# Fitting an antibody to the greasy strands and acidic rim of RimM

This site on ribosome maturation factor RimM, from Bacteroidota, poses a mixed chemical problem. Its strands expose hydrophobic side chains, while acidic residues and a lysine sit nearby. An antibody Fv has to cover the greasy surface without stripping water from charges it cannot pair.

Target sequence: MDKKDYYFLGKITKTSGFNGNLMFFFDVDDTTPYIDLEAVFVELGAKGFIPFVIEKISFRHNNTAIVKLADIETNEDAVSLIGCDLFLPLAFLPPLKGKKFYFHEIMGFSIIDKNQGDIGFVTDVLDNTSQPVFVINKDNDEILVPMTDEIILNVDRENKVIEIEAPEGLIDIYLNK

Starting Fv: VH: QVQLVQSGAEVKKPGSSVKVSCKASGGRFRFAEYSWVRQAPGQGLEWMGSIIPILGTPNYAQKFQGRVTITADESTSTAYMELSSLRSEDTAVYYCARAKAIRFAHWGQGTLVTVSS VL: DIQMTQSPSSVSASVGDRVTITCRASQGIDDFLNWYQQKPGKAPKLLIYAASKLASGVPSRFSGSGSGTDFTLTISSLQPEDFATYYCQQAYIDYTFGQGTKVEIK

The two are predicted to dock like this:
Amino acid sequence: MDKKDYYFLGKITKTSGFNGNLMFFFDVDDTTPYIDLEAVFVELGAKGFIPFVIEKISFRHNNTAIVKLADIETNEDAVSLIGCDLFLPLAFLPPLKGKKFYFHEIMGFSIIDKNQGDIGFVTDVLDNTSQPVFVINKDNDEILVPMTDEIILNVDRENKVIEIEAPEGLIDIYLNK
Amino acid sequence: QVQLVQSGAEVKKPGSSVKVSCKASGGRFRFAEYSWVRQAPGQGLEWMGSIIPILGTPNYAQKFQGRVTITADESTSTAYMELSSLRSEDTAVYYCARAKAIRFAHWGQGTLVTVSS
Amino acid sequence: DIQMTQSPSSVSASVGDRVTITCRASQGIDDFLNWYQQKPGKAPKLLIYAASKLASGVPSRFSGSGSGTDFTLTISSLQPEDFATYYCQQAYIDYTFGQGTKVEIK
């Protein structure tokens, strides 16, 4: 499994006490999904992402947690992990339903417009503004469509299709029509 | 505390397949790496491949790519290794091992597979 | 593939002797090197991990050293129960074992 199948979770910042406990920082907007986290992947240099079983996790303020890793029994072993980055497989993300989705989930989905039909595949999402935008590629054309509730009609995860109704003329701008 | 118990010895004919099981107890099966290592009589240890059950995708040594299938069943906490197209040189003891991070801290008792005509 | 070469292939020594086993990697592997002991008819047992860290329950007469490509396992005072074959293992890219070193008591 390669690096693109994982998402960055946070970092091991220091030891907590002398019994092998560690302080994790979670670089996430919401720590609620991780309250009962059972395992985490630690990046160990060229070896890559190594799974560690979480024996106990106790969240504090500021997106930090005190964590006991099952296989870390000595303070020396715990100290060796300070500064390591933490990852989880993308498959660990809870599935979303309806018109809600993770941006990574929809990469490669086909976009079917109600009026224009198949306008290509999602290759990226531009989310550097208040309005996320699909980047859709068909042959040599790149089509940008706002991700709004009005435009998105349906998400068919089984067939990997997003149905949309783009505003009149929008798609034609990118197709030189 | 972690224990690995393997299936019993097998005698096989050339060209057939063998599937060895490794039942784990005393740990969290789905999040650990399980490796298969074989040892021919009088020979050294040879890593064959591994699996992390929650990820589902095995990693194979190149020598065994195409002949070995490693799987895991979370409902029974059991790892499996299947080796096909058996030859006499596949006669060996087959071990499963559970990694503690990247070191093989726990080993099964071994399964002798004898391939003879 | 990273090849692991052990030396010597066998050694005969007396109880109390210092025994040194070397392991060489075909490329740099940092300290991603483990040592195992195997007695006849038994599964291997972890002795040393991360080149120099002693596994739980392993006597202090065993020690490991090295980094990069050259590694050493030392038994400071050989005991009768140390008759075994010893294997190094790289864990840098996948896993590869050395061919083994058999320790025999005279």

H: and L: mark the binder's heavy and light chains, and unprefixed residues belong to the target. Numbering runs sequentially along each chain. Every structure and outcome here comes from computational prediction, with no assay behind it.

## 1. H:I54->W + L:K53->R

Q: In CDR-H2, H:I54 rests against F92. In CDR-L2, L:K53 touches E76 and forms a salt bridge with D77. Might this variant be expected to bind more poorly?

A: No, it should bind better, and both substitutions are kept. H:W54 spreads across A39, F41, L88, P89 and F92, while L:R53 pairs with both E76 and D77. H:R103 gains a salt bridge to E73, though H:F31 loses contact with F92 and H:K100 with D71. Broader hydrophobic burial and better charge pairing may each help, but their shares cannot be separated.

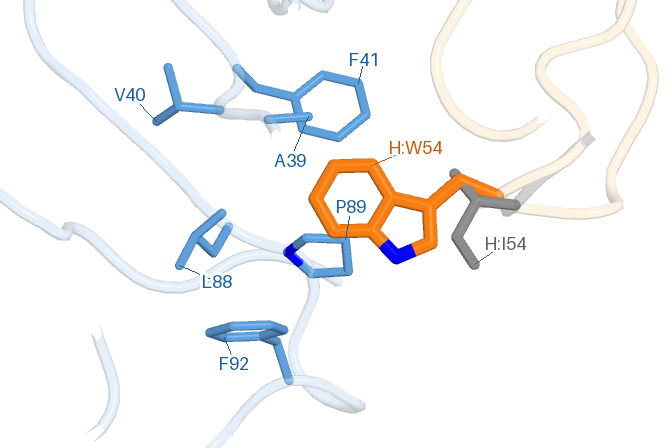
H:I54->W beside A39, F41, L88, P89 and F92, with the old side chain gray, the new one orange and target residues blue. Dashes in these pictures mark polar contacts in a single prediction; the text follows the consensus of the predictions, so the two can differ.

## 2. H:I52->V + H:R103->D

Q: H:I52 in CDR-H2 touches P51. H:R103 in CDR-H3 pairs with E73 and hydrogen-bonds to the D71 backbone. Should this variant be considered a downgrade from the best design so far?

A: Yes, a large predicted downgrade, with no reliable placement on the target. Aspartate probably repels the acidic loop that arginine suited, although the shorter valine may also contribute.

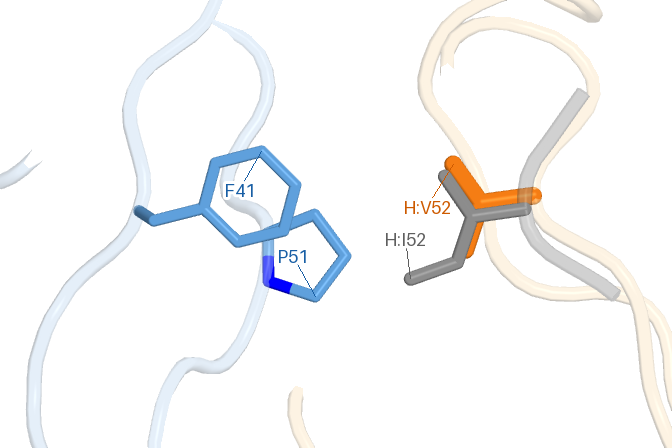
H:I52->V with F41 and P51.

## 3. H:F31->M + L:Y95->K

Q: H:F31 in CDR-H1 lies against E38 and A39, and L:Y95 in CDR-L3 only grazes K47. Are these substitutions likely to harm binding?

A: Yes, they are predicted to be very harmful. The bound arrangement is uncertain, so we can only suspect the loss of aromatic rings or the new positive charge near K47.

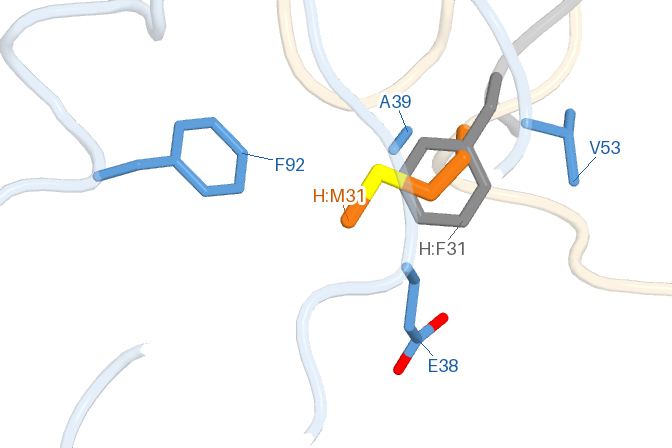
H:F31->M with E38, A39, V53 and F92.

## 4. L:A91->S

Q: L:A91 in CDR-L3 hydrogen-bonds to K47 through its backbone. Would the serine variant be preferred over the best design so far?

A: No, the version with alanine is predicted to bind better. The backbone bond survives, so the local contact does not explain the drop. Farther away, H:K100 and H:A101 gain contacts with D71, while H:R103 loses its salt bridge to E73, possibly a poor trade.

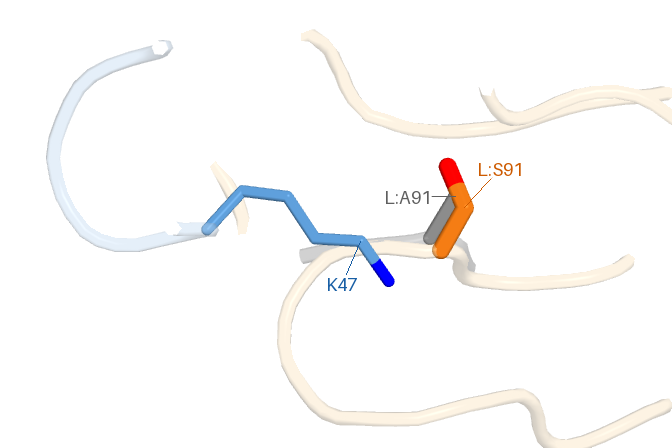
L:A91->S beside K47.

## 5. L:F32->L + L:Y49->P

Q: L:F32 in CDR-L1 leans on L44 and K47. Framework residue L:Y49 sits against D77 and hydrogen-bonds to it. What is this pair of substitutions likely to do to binding?

A: It is expected to diminish it greatly, and no dependable complex emerges. Proline cannot replace the tyrosine's hydrogen bond and may distort the framework, while leucine lacks the flat face of phenylalanine. Either could be responsible.

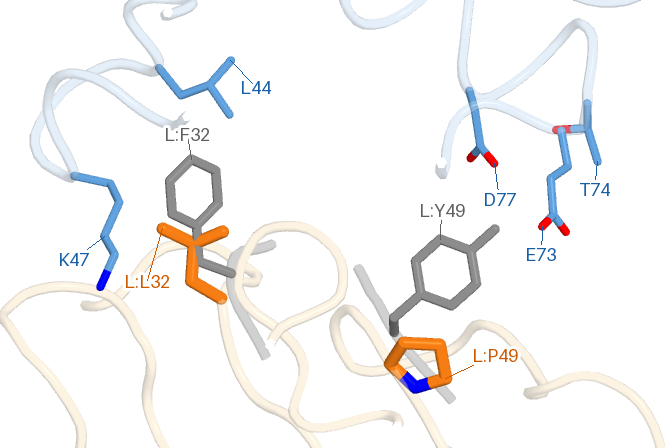
L:Y49->P and L:F32->L with L44, K47, E73, T74 and D77.

## 6. H:A101->L

Q: H:A101 in CDR-H3 sits against F52. What is the effect of leucine on binding?

A: Negative, and strongly so in the prediction. The binding geometry is unresolved, but a plausible reading is that a methyl group fits here and a branched chain crowds the interface.

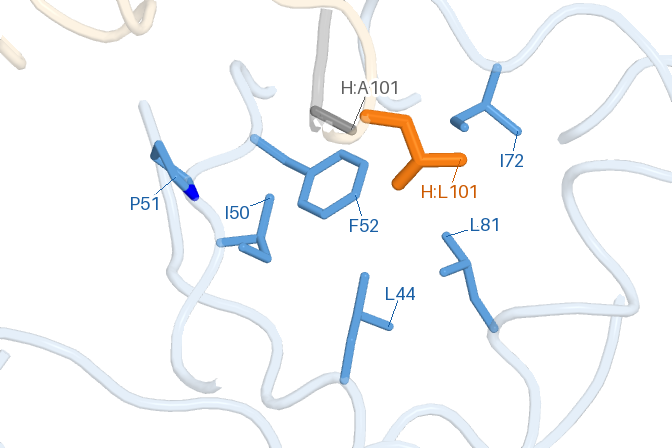
H:A101->L among L44, I50, P51, F52, I72 and L81.

## 7. H:N59->Y

Q: H:N59 in CDR-H2 makes no lasting contact with the target. Might the tyrosine variant be expected to bind more poorly?

A: Yes, much poorer binding is expected, and the Fv can no longer be placed with confidence. The contacts do not explain this, though a bulky ring might disturb neighboring binder loops.

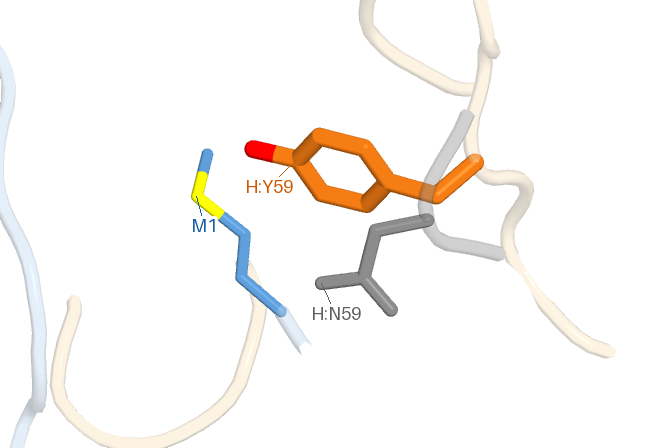
H:N59->Y with M1.

## 8. H:R28->Y + L:F32->Y

Q: H:R28 in CDR-H1 forms a salt bridge with E38, touches V53 and hydrogen-bonds to the target backbone at E38 and I54. L:F32 contacts L44 and K47. Should we count this variant as a downgrade?

A: Yes, a predicted downgrade. H:Y28 keeps only the V53 contact, whereas L:Y32 retains its neighbors and adds a hydrogen bond to the L44 backbone. Among other shifts, H:R98 pairs with D71 while H:R103 releases D71 and E73. The bonds lost by H:R28 and H:R103 may outweigh the gains, but neither substitution is tested alone.

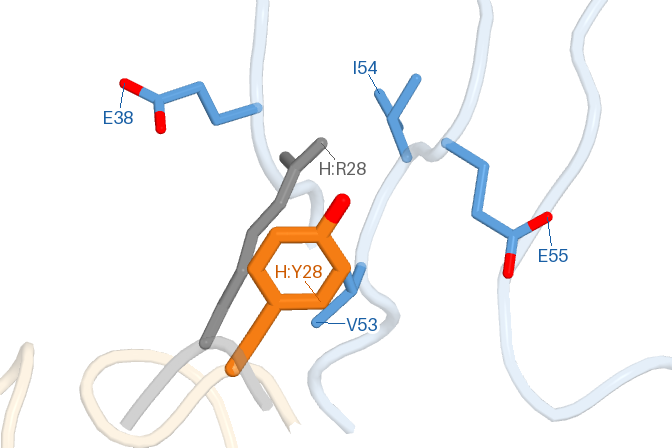
H:R28->Y with target residues E38, V53, I54 and E55.

## 9. L:F32->P

Q: The ring of L:F32 lies against L44 and K47. Is proline likely to harm binding?

A: Yes, harm is predicted. L:P32 still touches K47 but no longer reaches L44, and H:K100 picks up D71. Reduced hydrophobic coverage is a likely cause, perhaps along with proline's constraint on the loop.

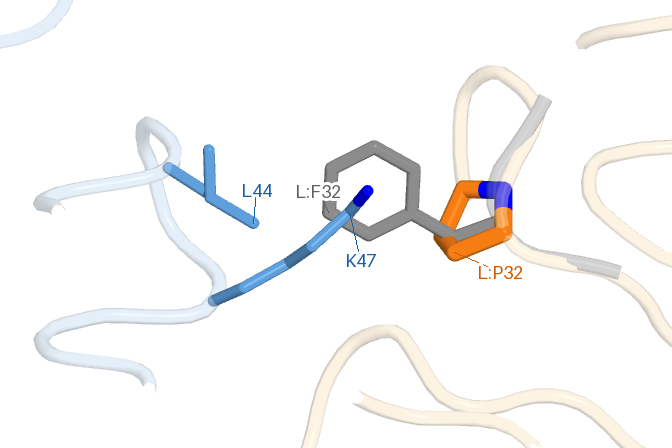
L:F32->P beside L44 and K47.

## 10. L:Y49->S

Q: L:Y49 offers D77 both close packing and a hydrogen bond. Would serine be preferred for engaging the target?

A: No, the best design so far is predicted to bind far better, and the variant has no trustworthy bound structure. Serine also carries a hydroxyl, but it probably lacks the reach and surface that the ring provides.

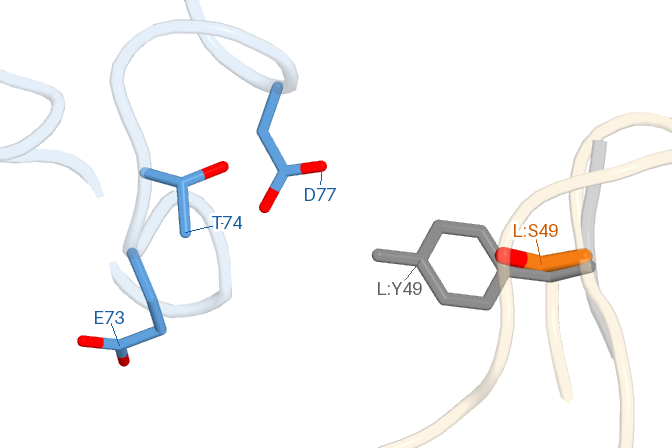
L:Y49->S with E73, T74 and D77.

## 11. H:A101->K

Q: The small H:A101 contacts F52. What is lysine likely to do to binding?

A: It is expected to diminish it sharply, and the new contacts are too uncertain to read. Burying a charge would be costly, but neutral leucine also fares badly here, so limited room is the simpler inference.

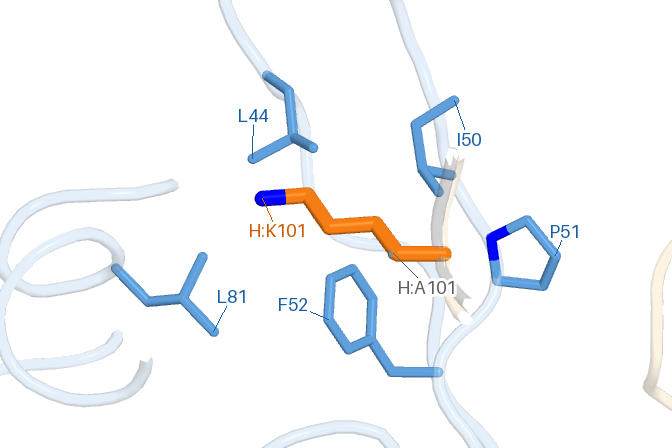
H:A101->K laid onto the earlier design's pose, with L44, I50, P51, F52 and L81.

## 12. H:I102->L + L:A91->P

Q: H:I102 in CDR-H3 touches K47 and I50, and the L:A91 backbone bonds to K47. How do these substitutions affect binding?

A: Negatively, by a large computed margin. H:L102 keeps the same partners, but L:P91 loses the hydrogen bond and only brushes K47. L:F32 also slips off K47, and H:R103 loses its bridge to E73, while H:K100 gains D71. Proline may reshape the loop that holds K47, though leucine cannot be cleared of blame.

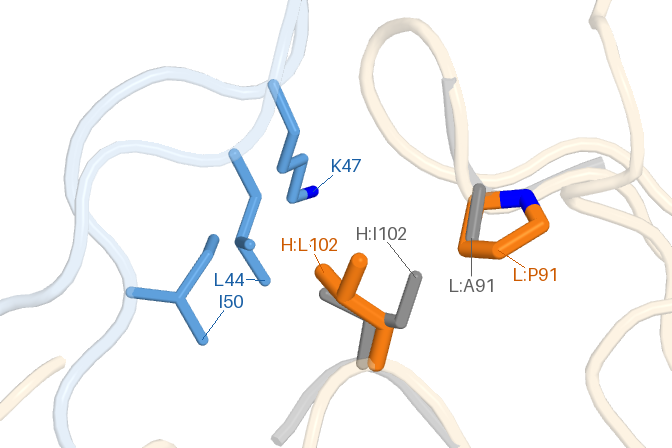
H:I102->L and L:A91->P with L44, K47 and I50.

## 13. H:L55->V

Q: H:L55 in CDR-H2 contacts F41 and P89. Might the valine variant be expected to bind more poorly?

A: No, it should bind better, and it becomes the best design so far. H:V55 keeps F41 and trades P89 for M1. Its neighbor H:W54 now reaches V40, H:F31 meets V53, and H:K100 touches D71. The shorter side chain may let the heavy chain settle more closely onto the strands.

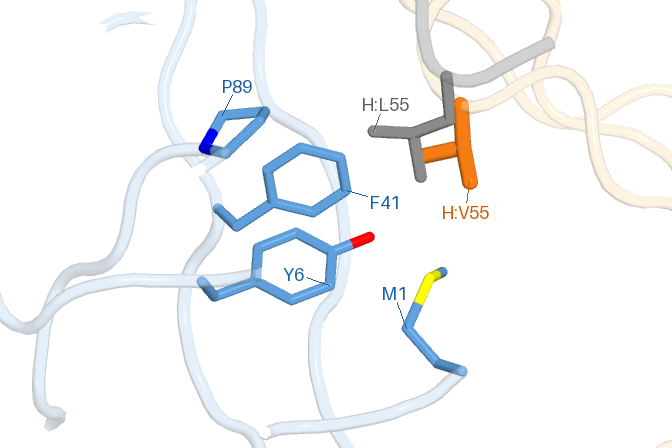
H:L55->V with M1, Y6, F41 and P89.

## 14. L:A55->E

Q: L:A55 in CDR-L2 has no consistent partner on the target. Should the glutamate variant be considered a downgrade?

A: No, it is a predicted upgrade and is carried forward. The contacts do not explain why. L:E55 sits near the similarly charged E73, H:K100 loses its packing against E73, and H:R103 loses its bond to the D71 backbone. An indirect effect on the binder's loops is possible.

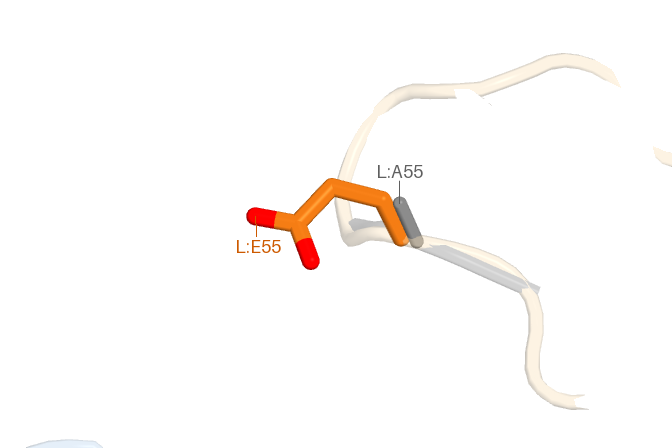
L:A55->E, with no target residue close enough to be drawn.

## 15. H:R28->K + H:F31->V

Q: H:R28 pairs with E38 and touches V53, while H:F31 covers E38, A39 and V53. Are these substitutions likely to harm binding?

A: Yes, weaker binding is predicted. H:K28 preserves the salt bridge and the V53 contact. H:V31 leaves E38 and touches A39, P51, F52 and V53, while H:W54 loses V40. The smaller side chains may fit less snugly despite having plenty of neighbors, but the cost cannot be assigned to either one.

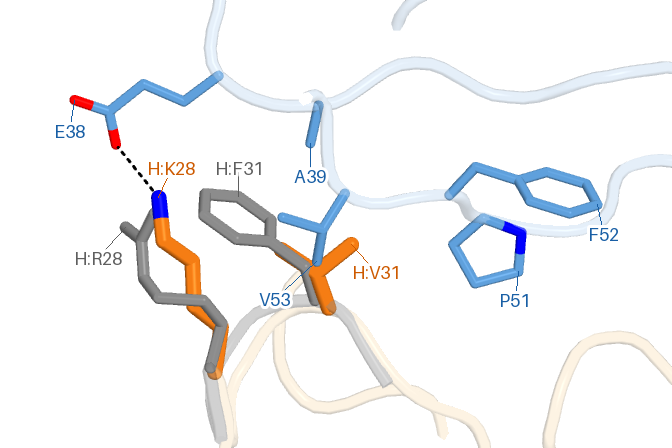
H:F31->V and H:R28->K with E38, A39, P51, F52 and V53.

## The resulting design

The overall best is variant 14, carrying H:I54->W + H:L55->V + L:K53->R + L:A55->E. It is predicted to bind far better than the starting Fv, and its interface is modelled with confidence.

Final Fv: VH: QVQLVQSGAEVKKPGSSVKVSCKASGGRFRFAEYSWVRQAPGQGLEWMGSIIPWVGTPNYAQKFQGRVTITADESTSTAYMELSSLRSEDTAVYYCARAKAIRFAHWGQGTLVTVSS VL: DIQMTQSPSSVSASVGDRVTITCRASQGIDDFLNWYQQKPGKAPKLLIYAASRLESGVPSRFSGSGSGTDFTLTISSLQPEDFATYYCQQAYIDYTFGQGTKVEIK

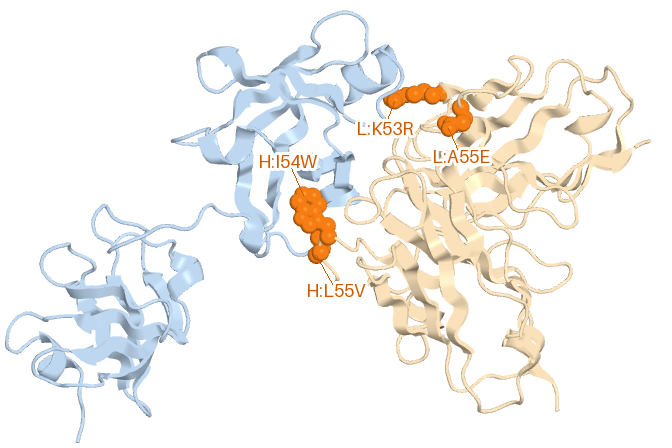
The whole final complex, with the target pale blue, the binder pale orange and side chains that differ from the start as orange spheres.

## What this target wants

On the hydrophobic strands, the predictions favor a broad aromatic beside a compact neighbor: H:W54 covers A39, V40, F41, L88 and P89, with H:V55 and H:I52 also meeting F41. Nearby, H:F31 lies over A39 and V53, and H:I102 touches I50. H:A101 is best kept small against F52.

Along the acidic rim, they favor H:R28 at E38, H:K100 and H:R103 near D71 and E73, and L:R53 at E76 and D77, with L:Y49 hydrogen-bonding to D77. The evidence for the tryptophan and the arginines comes from paired substitutions, and H:K100 is never varied. The favored L:E55 shows that charge matching is an incomplete guide.

Around K47, they favor an aromatic at L:32 that also reaches L44, and an intact CDR-L3, with hydrogen bonds from L:Y95 and the backbones of L:A91 and L:D94.

The predictions argue against bulk at H:101, tyrosine at H:59, removing the ring of L:Y49, proline at L:32 and serine at L:91. Paired substitutions also cast doubt on proline at L:91, an acid at H:103, lysine at L:95 and a nonaromatic residue at H:31.